# Editing a minibinder against a DinB family protein

The starting design is a helical minibinder of 66 residues that lays its second helix against a DinB family protein from Bacillales. Every structure and every effect on binding described here comes from computation, not experiment.

Target sequence: MSEAGQQSHRWLQHRGVVQQLLEELDPGRLDYKPWPDAYSLGALVVHIATSSDMFLRSITKGAFTPPALGSSYETIDDLKELVKQSTESGTAVFAELSDKHLEQPLDFNGFIAPGKVWLSNMIDHEIHHKGQLFTYARSVGARKLPFFIVQPSKE

Starting binder: GKVYESNDDVLVAGLERTARLKARAERARDRGEVDVKAERMVRRLQRAIMRLAMDGFAEELERLLA

A model of the two together, with the target as the first chain:
């Protein structure tokens, strides 16, 4: 399995938890904020979905690139669709990543590092916000929470 | 919510300030000079912009723009 394939698998282990958490959210609490300046619950989900798109597009273009995904939502189903689109798009990008993409320098808003560093940071960033999403879910009454990572399938 | 919209305004302001300082620093470089203050502020703004964009923490950028 290539380095990109290994990182795609790692990313999906955490993205899968994000998707599982969405099934446990109270759909009436998308405006919930734990404090006045925090992301709302809905905005946190949008941020997770669009950030991976931004990282992956930037890596493939070799230049800091905004996300292509839209950010508006009204309902939990809109958020589920956004995350689904983000996951499908991200999986397709991972399949096309090359050693060149991973080794070439990328200027990410003034911070220069090889593309593989930004790929690792994309996954770290998702794990970071996934942890926040667990806390948000409990704060709005979720009773069933998934494990922190998608476990390997049995053979 | 409205906090997210306020963060967008701060982000836009930060990006605009950064672009102006980068242009100033580039003009100095074209004259064979180094605008140390402009280059230092660009780096501080870029770091603060990343913290806002990645974590929603606007406080550092707001201080720099004040």
């Amino acid at each position: 399995m290539s380095e990109a394939g290994q990182q795609s698998h790692r990313w999906l282990q955490h993205r899968g938890v994000v998707q599982q958490l969405l099934e446990e959210l109270d759909p009436g609490r998308l405006d919930y904020k734990p404090w006045p300046d925090a992301y709302s619950l809905g905005a946190l989900v949008v941020h997770i979905a669009t950030s991976s798109d931004m990282f992956l597009r930037s890596i493939t273009k070799g230049a800091f690139t905004p996300p292509a995904l839209g950010s508006s939502y009204e309902t939990i189903d809109d958020l589920k669709e956004l995350v689904k689109q983000s996951t499908e798009s991200g999986t397709a990008v991972f399949a096309e990543l090359s050693d060149k993409h991973l080794e070439q320098p990328l200027d990410f808003n003034g911070f220069i590092a090889p593309g593989k560093v930004w790929l690792s940071n994309m996954i770290d960033h998702e794990i970071h916000h996934k942890g926040q999403l667990f806390t948000y879910a409990r704060s709005v009454g979720a009773r069933k929470l998934p494990f922190f990572i998608v476990q390997p399938s049995k053979e | 919510g409205k906090v997210y919209e306020s963060n967008d305004d701060v982000l836009v302001a930060g990006l605009e300030r950064t672009a102006r300082l980068k242009a100033r620093a580039e003009r100095a470089r074209d004259r064979g000079e180094v605008d140390v203050k402009a280059e230092r502020m660009v780096r501080r703004l870029q770091r603060a912009i990343m913290r806002l964009a990645m974590d929603g923490f606007a406080e550092e950028l707001e201080r720099l723009l004040a």

The binder's Gln46 and Ile49 rest on target Asn109, and its Met50 lies across target Phe108, Asn109 and Phe111. Binder Met54 sits against target Phe55 and His125, while its backbone hydrogen-bonds to target His47, His125 and His129. The target has a Met54 of its own. Each step edits the parent, meaning the best design so far.

## Helix 2, from target Phe111 to the histidines

Step 1 puts leucine in place of both Val10 and Val12, and phenylalanine in place of Arg47. The change seems to help predicted binding, and all three edits enter the parent. Where the arginine only grazes target Phe111, the phenylalanine settles against it, ring on ring. Positions 10 and 12 have no lasting target contact before or after, but the whole binder shifts, so no single edit can take the credit.

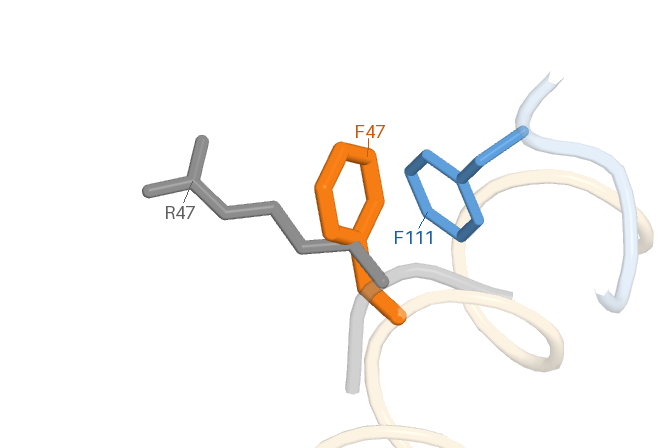
Phenylalanine in place of Arg47 beside target Phe111, with the old side chain gray, the new one orange and the target blue. Here and below, any dashes link polar atoms that lie close in one sampled model; the text counts only contacts that most of the models share.

Step 2 brings proline in place of Asp8 and arginine in place of binder Met54. In their presence, predicted binding appears greatly diminished, and the parent stands. The variant has no reliable placement on the target. In the parent, the methionine nestles among target Met54, Phe55, Phe108 and His125, a largely nonpolar pocket that probably disfavors a charge. Proline may also disturb helix 1.

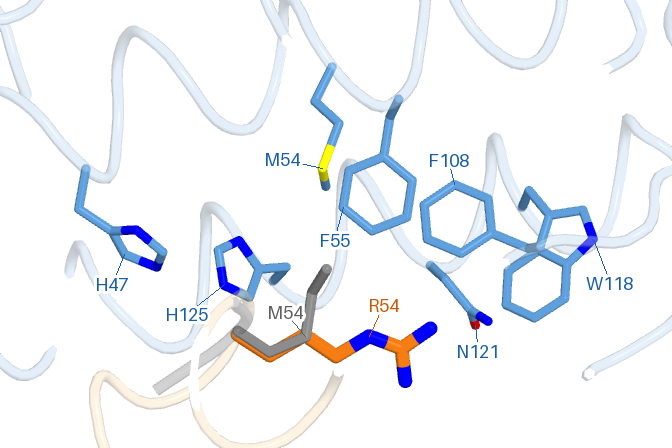
Arginine in place of binder Met54, overlaid on the parent's pose, among target residues including Met54, Phe55, Phe108 and His125.

Step 3 tries methionine in place of Phe47, glycine in place of binder Met54 and leucine in place of Asp55. If these are applied, binding is expected to go down sharply, so none is kept. Again no dependable pose emerges. Glycine would leave the pocket empty and could loosen the helix, while leucine cannot reproduce the aspartate's hydrogen bond to target His128.

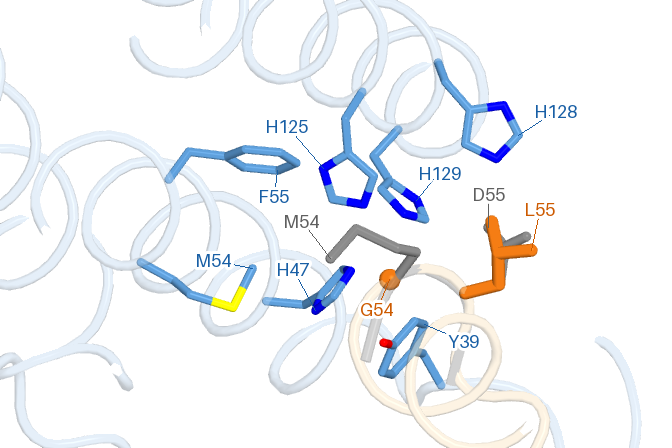
Glycine in place of binder Met54 and leucine in place of Asp55, overlaid on the parent's pose near target His47, Phe55, His125, His128 and His129.

## The two helices and the target's loops

In step 4, when glutamate in place of Asp9 and glutamine in place of Met41 are introduced, modelled binding is improved. Both are carried forward. Neither position holds a target contact before or after, yet binder Asp8 now leans on target Leu69 and hydrogen-bonds to the backbone of target Gly70, and binder Leu11 meets target Pro67. The benefit looks indirect, perhaps a better seating of helix 1 along this loop.

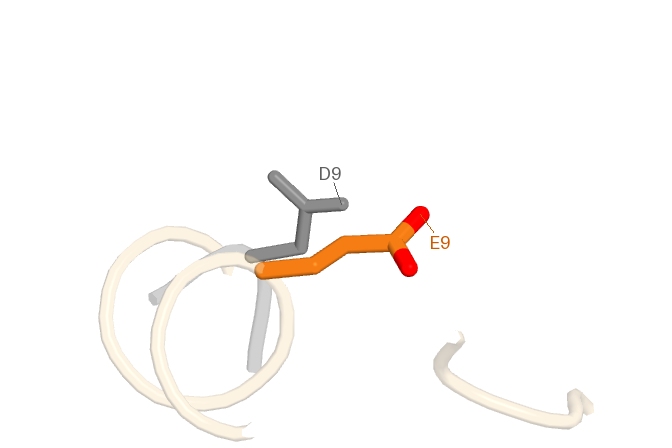
Glutamate in place of Asp9, with no target residue near enough to draw.

The step 5 variant has glutamate in place of Asp8 and serine in place of Gln46. Its predicted grip loosens greatly, and it is dropped. Serine keeps the backbone hydrogen bond to target Asn109 but loses the glutamine's packing there, probably for lack of reach. Glutamate gives up target Leu69 and Gly70 and merely brushes target Ser71, while binder Leu11 leaves target Pro67. Either edit could be responsible.

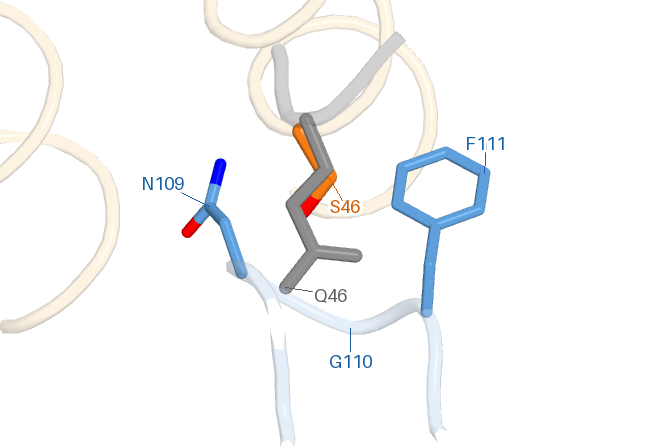
Serine in place of Gln46, beside target Asn109, Gly110 and Phe111.

For step 6, consider proline in place of Val36 and valine in place of Ala38. Computed affinity is lowered relative to the parent, which stays. Neither position engages the target, but binder Asp8 and Leu11 lose their loop contacts. Both new residues suit a helix less well than those they replace, so a strain in helix 2 may be passed to helix 1.

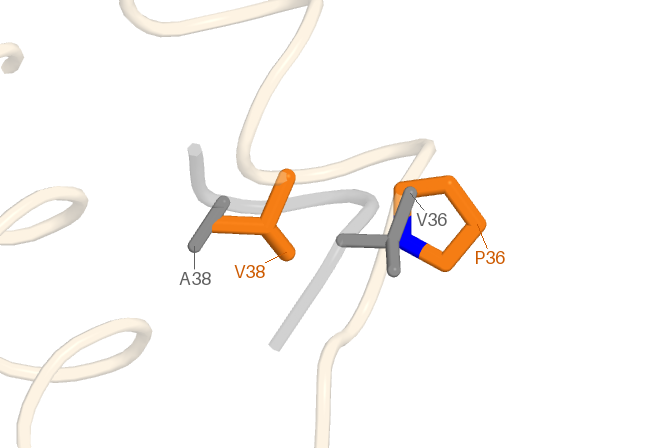
Proline in place of Val36 and valine in place of Ala38, with no target residue in range.

## The pocket at target Phe55 and the nearby loop

Step 7 puts glutamate in place of binder Met54 and lysine in place of Glu59. The change seems to hurt predicted binding badly and is discarded. No trustworthy pose is found. Since Glu59 has no stable target contact in the parent, suspicion falls on burying a carboxylate beside target Met54 and Phe55. As with arginine and glycine, the pocket is denied its nonpolar filling.

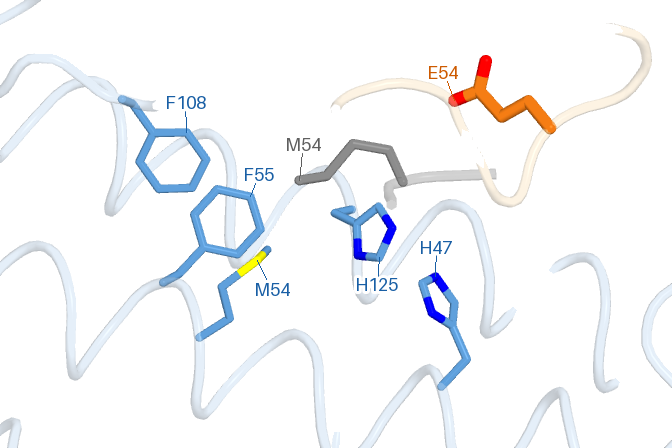
Glutamate in place of binder Met54, overlaid on the parent's pose, with target His47, Met54, Phe55, Phe108 and His125.

Step 8 is alanine in place of Glu16. With this edit present, modelled binding appears diminished, so the glutamate stays. Neither side chain holds on to the target, yet binder Asp8 and Leu11 again let go of the target loop. The contacts do not reveal how position 16 causes this.

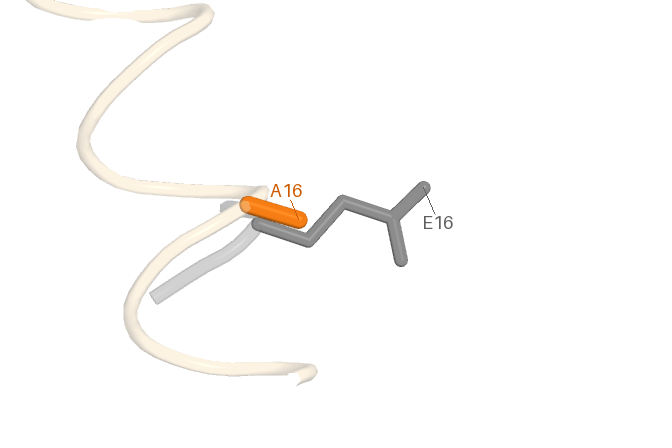
Alanine in place of Glu16, with no target residue close enough to show.

In step 9, if leucine goes in place of Ala53, binding is predicted to go up, and the variant becomes the parent. Alanine only skims target His47 and Ser51, whereas leucine reaches target Met54, Phe64 and Pro67. The larger side chain probably covers a hydrophobic patch that a methyl group leaves open. That apparently outweighs the lost contact between binder Met54 and target Met54.

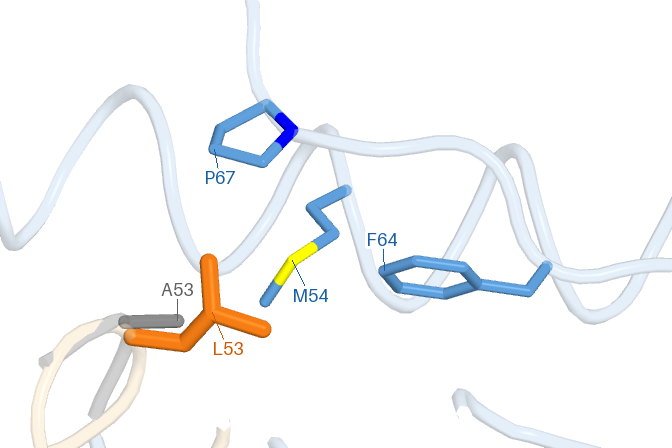
Leucine in place of Ala53, with target Met54, Phe64 and Pro67.

In step 10, when glutamate in place of Asp8 and proline in place of Leu11 are introduced, computed binding is severely weakened. The parent is retained. The binder shifts, and the edited positions lose target Pro67, Leu69 and Gly70. Binder Leu12 and Leu15, which in the parent touch target Leu69 and Pro66 respectively, also come away. Proline lacks the amide hydrogen a helix relies on and may distort this whole face, though the glutamate could contribute.

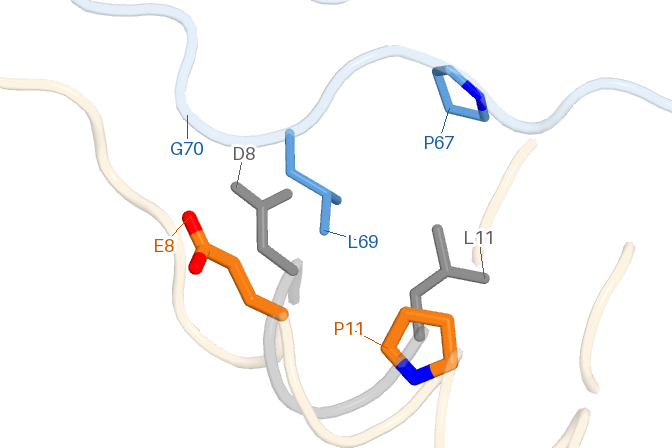
Glutamate in place of Asp8 and proline in place of Leu11, by target Pro67, Leu69 and Gly70.

## The flanks at target Phe111 and Pro66

The step 11 variant carries alanine in place of Lys37 and arginine in place of Phe47. Its modelled grip neither tightens nor loosens appreciably, and the parent stays. Position 37 has no settled target contact, and the restored arginine hardly reaches target Phe111. Unless the edits offset each other, the ring contact gained in step 1 matters little here.

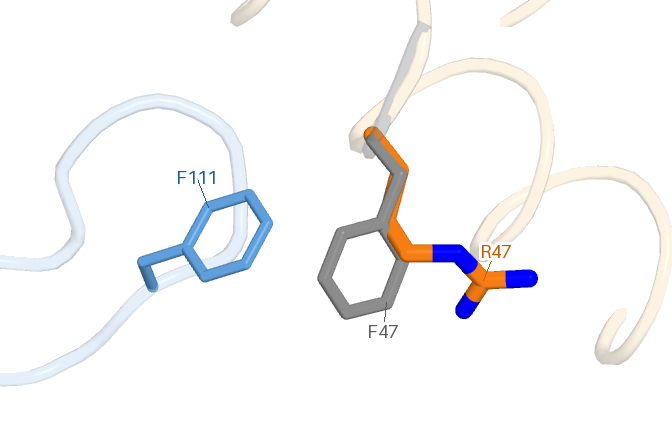
Arginine in place of Phe47, next to target Phe111.

For step 12, consider phenylalanine in place of Leu11 and tyrosine in place of Leu12. Predicted affinity is lowered relative to the parent, so the leucines remain. Tyrosine still lies on target Leu69, but phenylalanine trades target Pro67 for target Phe64 and Pro66, and binder Leu15 loses its hold on that Pro66. The rings may be too bulky for the existing fit.

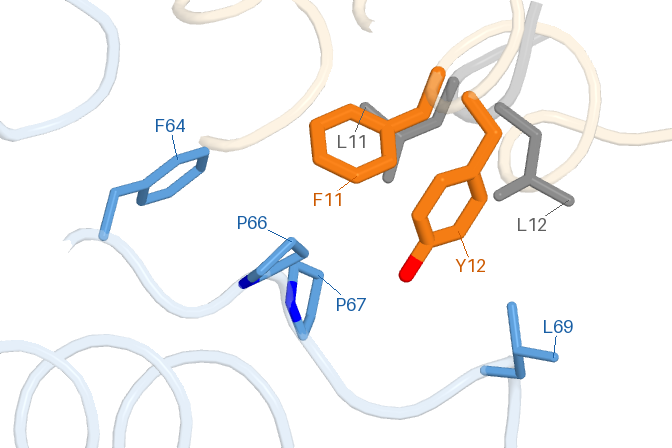
Phenylalanine in place of Leu11 and tyrosine in place of Leu12, with target Phe64, Pro66, Pro67 and Leu69.

## The turn at target Asn109 and outlying positions

Step 13 puts threonine in place of Asp8 and aspartate in place of Gln46. The change seems to hurt computed binding greatly and is not kept. Threonine stays on target Leu69 without the hydrogen bond to target Gly70. Aspartate keeps the backbone bond to target Asn109 and contact with target Phe111, but no longer lies against Asn109. These losses echo step 5, and again cannot be separated.

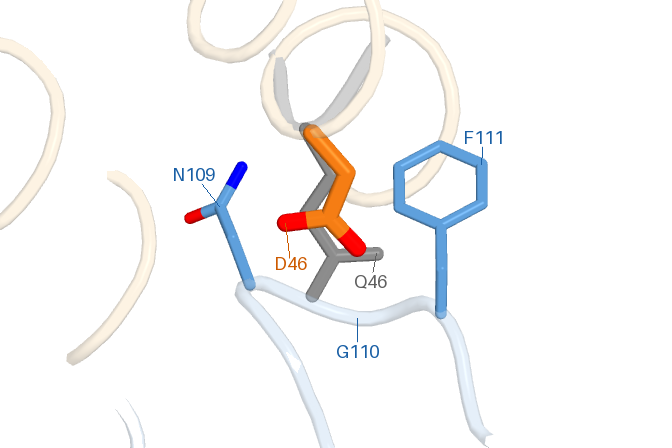
Aspartate in place of Gln46, with target Asn109, Gly110 and Phe111.

Step 14 is lysine in place of Glu26. In its presence, predicted binding appears essentially unaffected, and the parent is unchanged. Neither residue makes a lasting target contact, which may be why the charge reversal is tolerated.

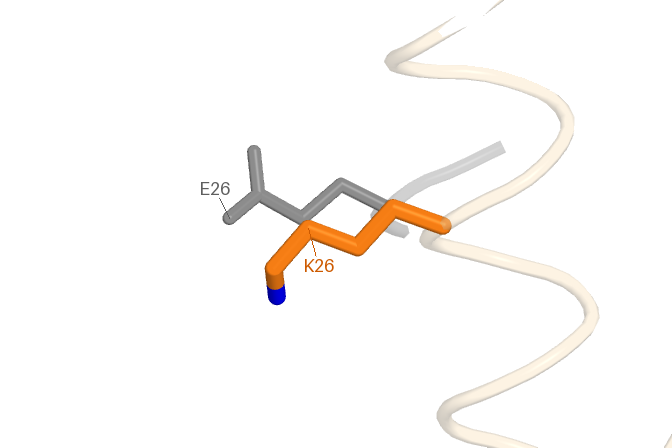
Lysine in place of Glu26, with no target residue nearby to draw.

Step 15 tries tyrosine in place of Asp8, threonine in place of Gln46 and leucine in place of Phe47. If these are applied, binding is expected to fall steeply, so the parent stands. Tyrosine keeps target Leu69 but not the bond to target Gly70, threonine retains only the backbone bond to target Asn109, and leucine scarcely meets target Phe111. Binder Met54 also loses target Phe108. Several losses probably add up.

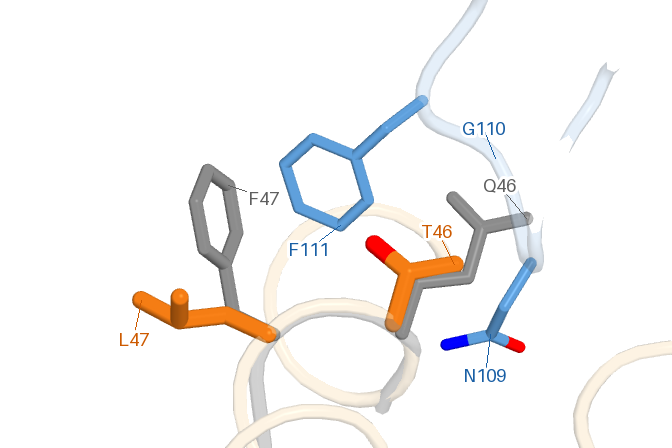
Threonine in place of Gln46 and leucine in place of Phe47, beside target Asn109, Gly110 and Phe111.

In step 16, when isoleucine in place of Leu12, asparagine in place of Met50 and tryptophan in place of Leu52 are introduced, modelled binding is greatly weakened. None is kept. Position 12 still touches target Leu69, and position 52 still only grazes target Tyr39. Asparagine adds hydrogen bonds to target Asn109 and the backbone of target Phe108, but loses the methionine's packing on Phe108, and binder Gln46 loses its backbone bond to Asn109. The new polar bonds may be a poor exchange for nonpolar cover, although that edit is not isolated.

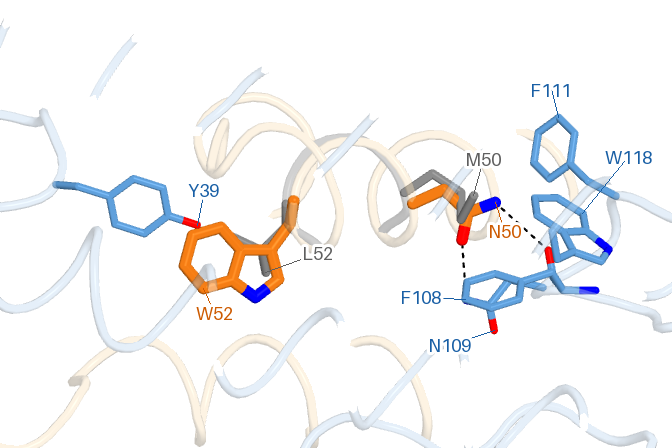
Asparagine in place of Met50 and tryptophan in place of Leu52, with target Tyr39, Phe108, Asn109, Phe111 and Trp118.

## The whole interface

The best design is the parent made in step 9, which differs from the start by Glu9, Leu10, Leu12, Gln41, Phe47 and Leu53. It is predicted to bind far better than the starting design, with a confidently modelled interface.

Final binder: GKVYESNDELLLAGLERTARLKARAERARDRGEVDVKAERQVRRLQFAIMRLLMDGFAEELERLLA

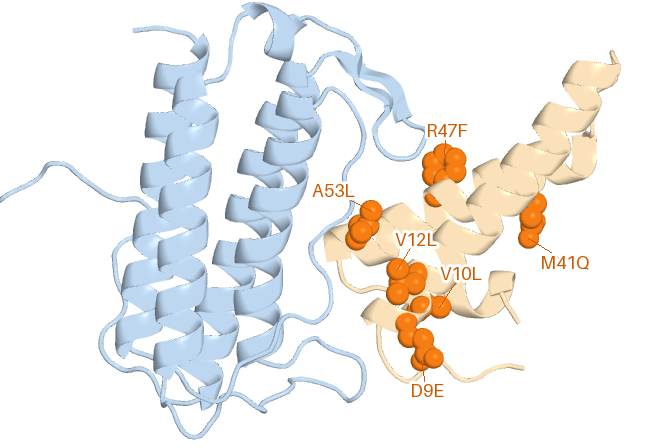
The final complex, with the target pale blue, the binder pale orange and the side chains that differ from the start as orange spheres.

The predictions favor a nonpolar center on helix 2: methionine at 50 over target Phe108 and Phe111, leucine at 53 against target Met54, Phe64 and Pro67, and methionine at 54 beside target Phe55. Only the leucine is supported by an edit made alone. Polar contacts surround this center, with binder Arg43 bonding to the backbone of target Gly110, binder Asp55 to target His128, and the binder's backbone at 54 and 56 to the other target histidines and Tyr39. Glutamine is favored at 46, where it is long enough to lie along target Asn109, while 47 seems to accept phenylalanine or arginine.

On helix 1, the predictions favor aspartate at 8, bonded to the backbone of target Gly70, and leucines at 11, 12 and 15 along the target loop from Pro66 to Leu69. They disfavor variants with a charge or glycine at 54, asparagine at 50, shorter side chains at 46, paired aromatics at 11 and 12, or proline in a helix, though each of these comes with other edits. Positions away from the target also deserve care, since editing them can seat or unseat helix 1 in the models.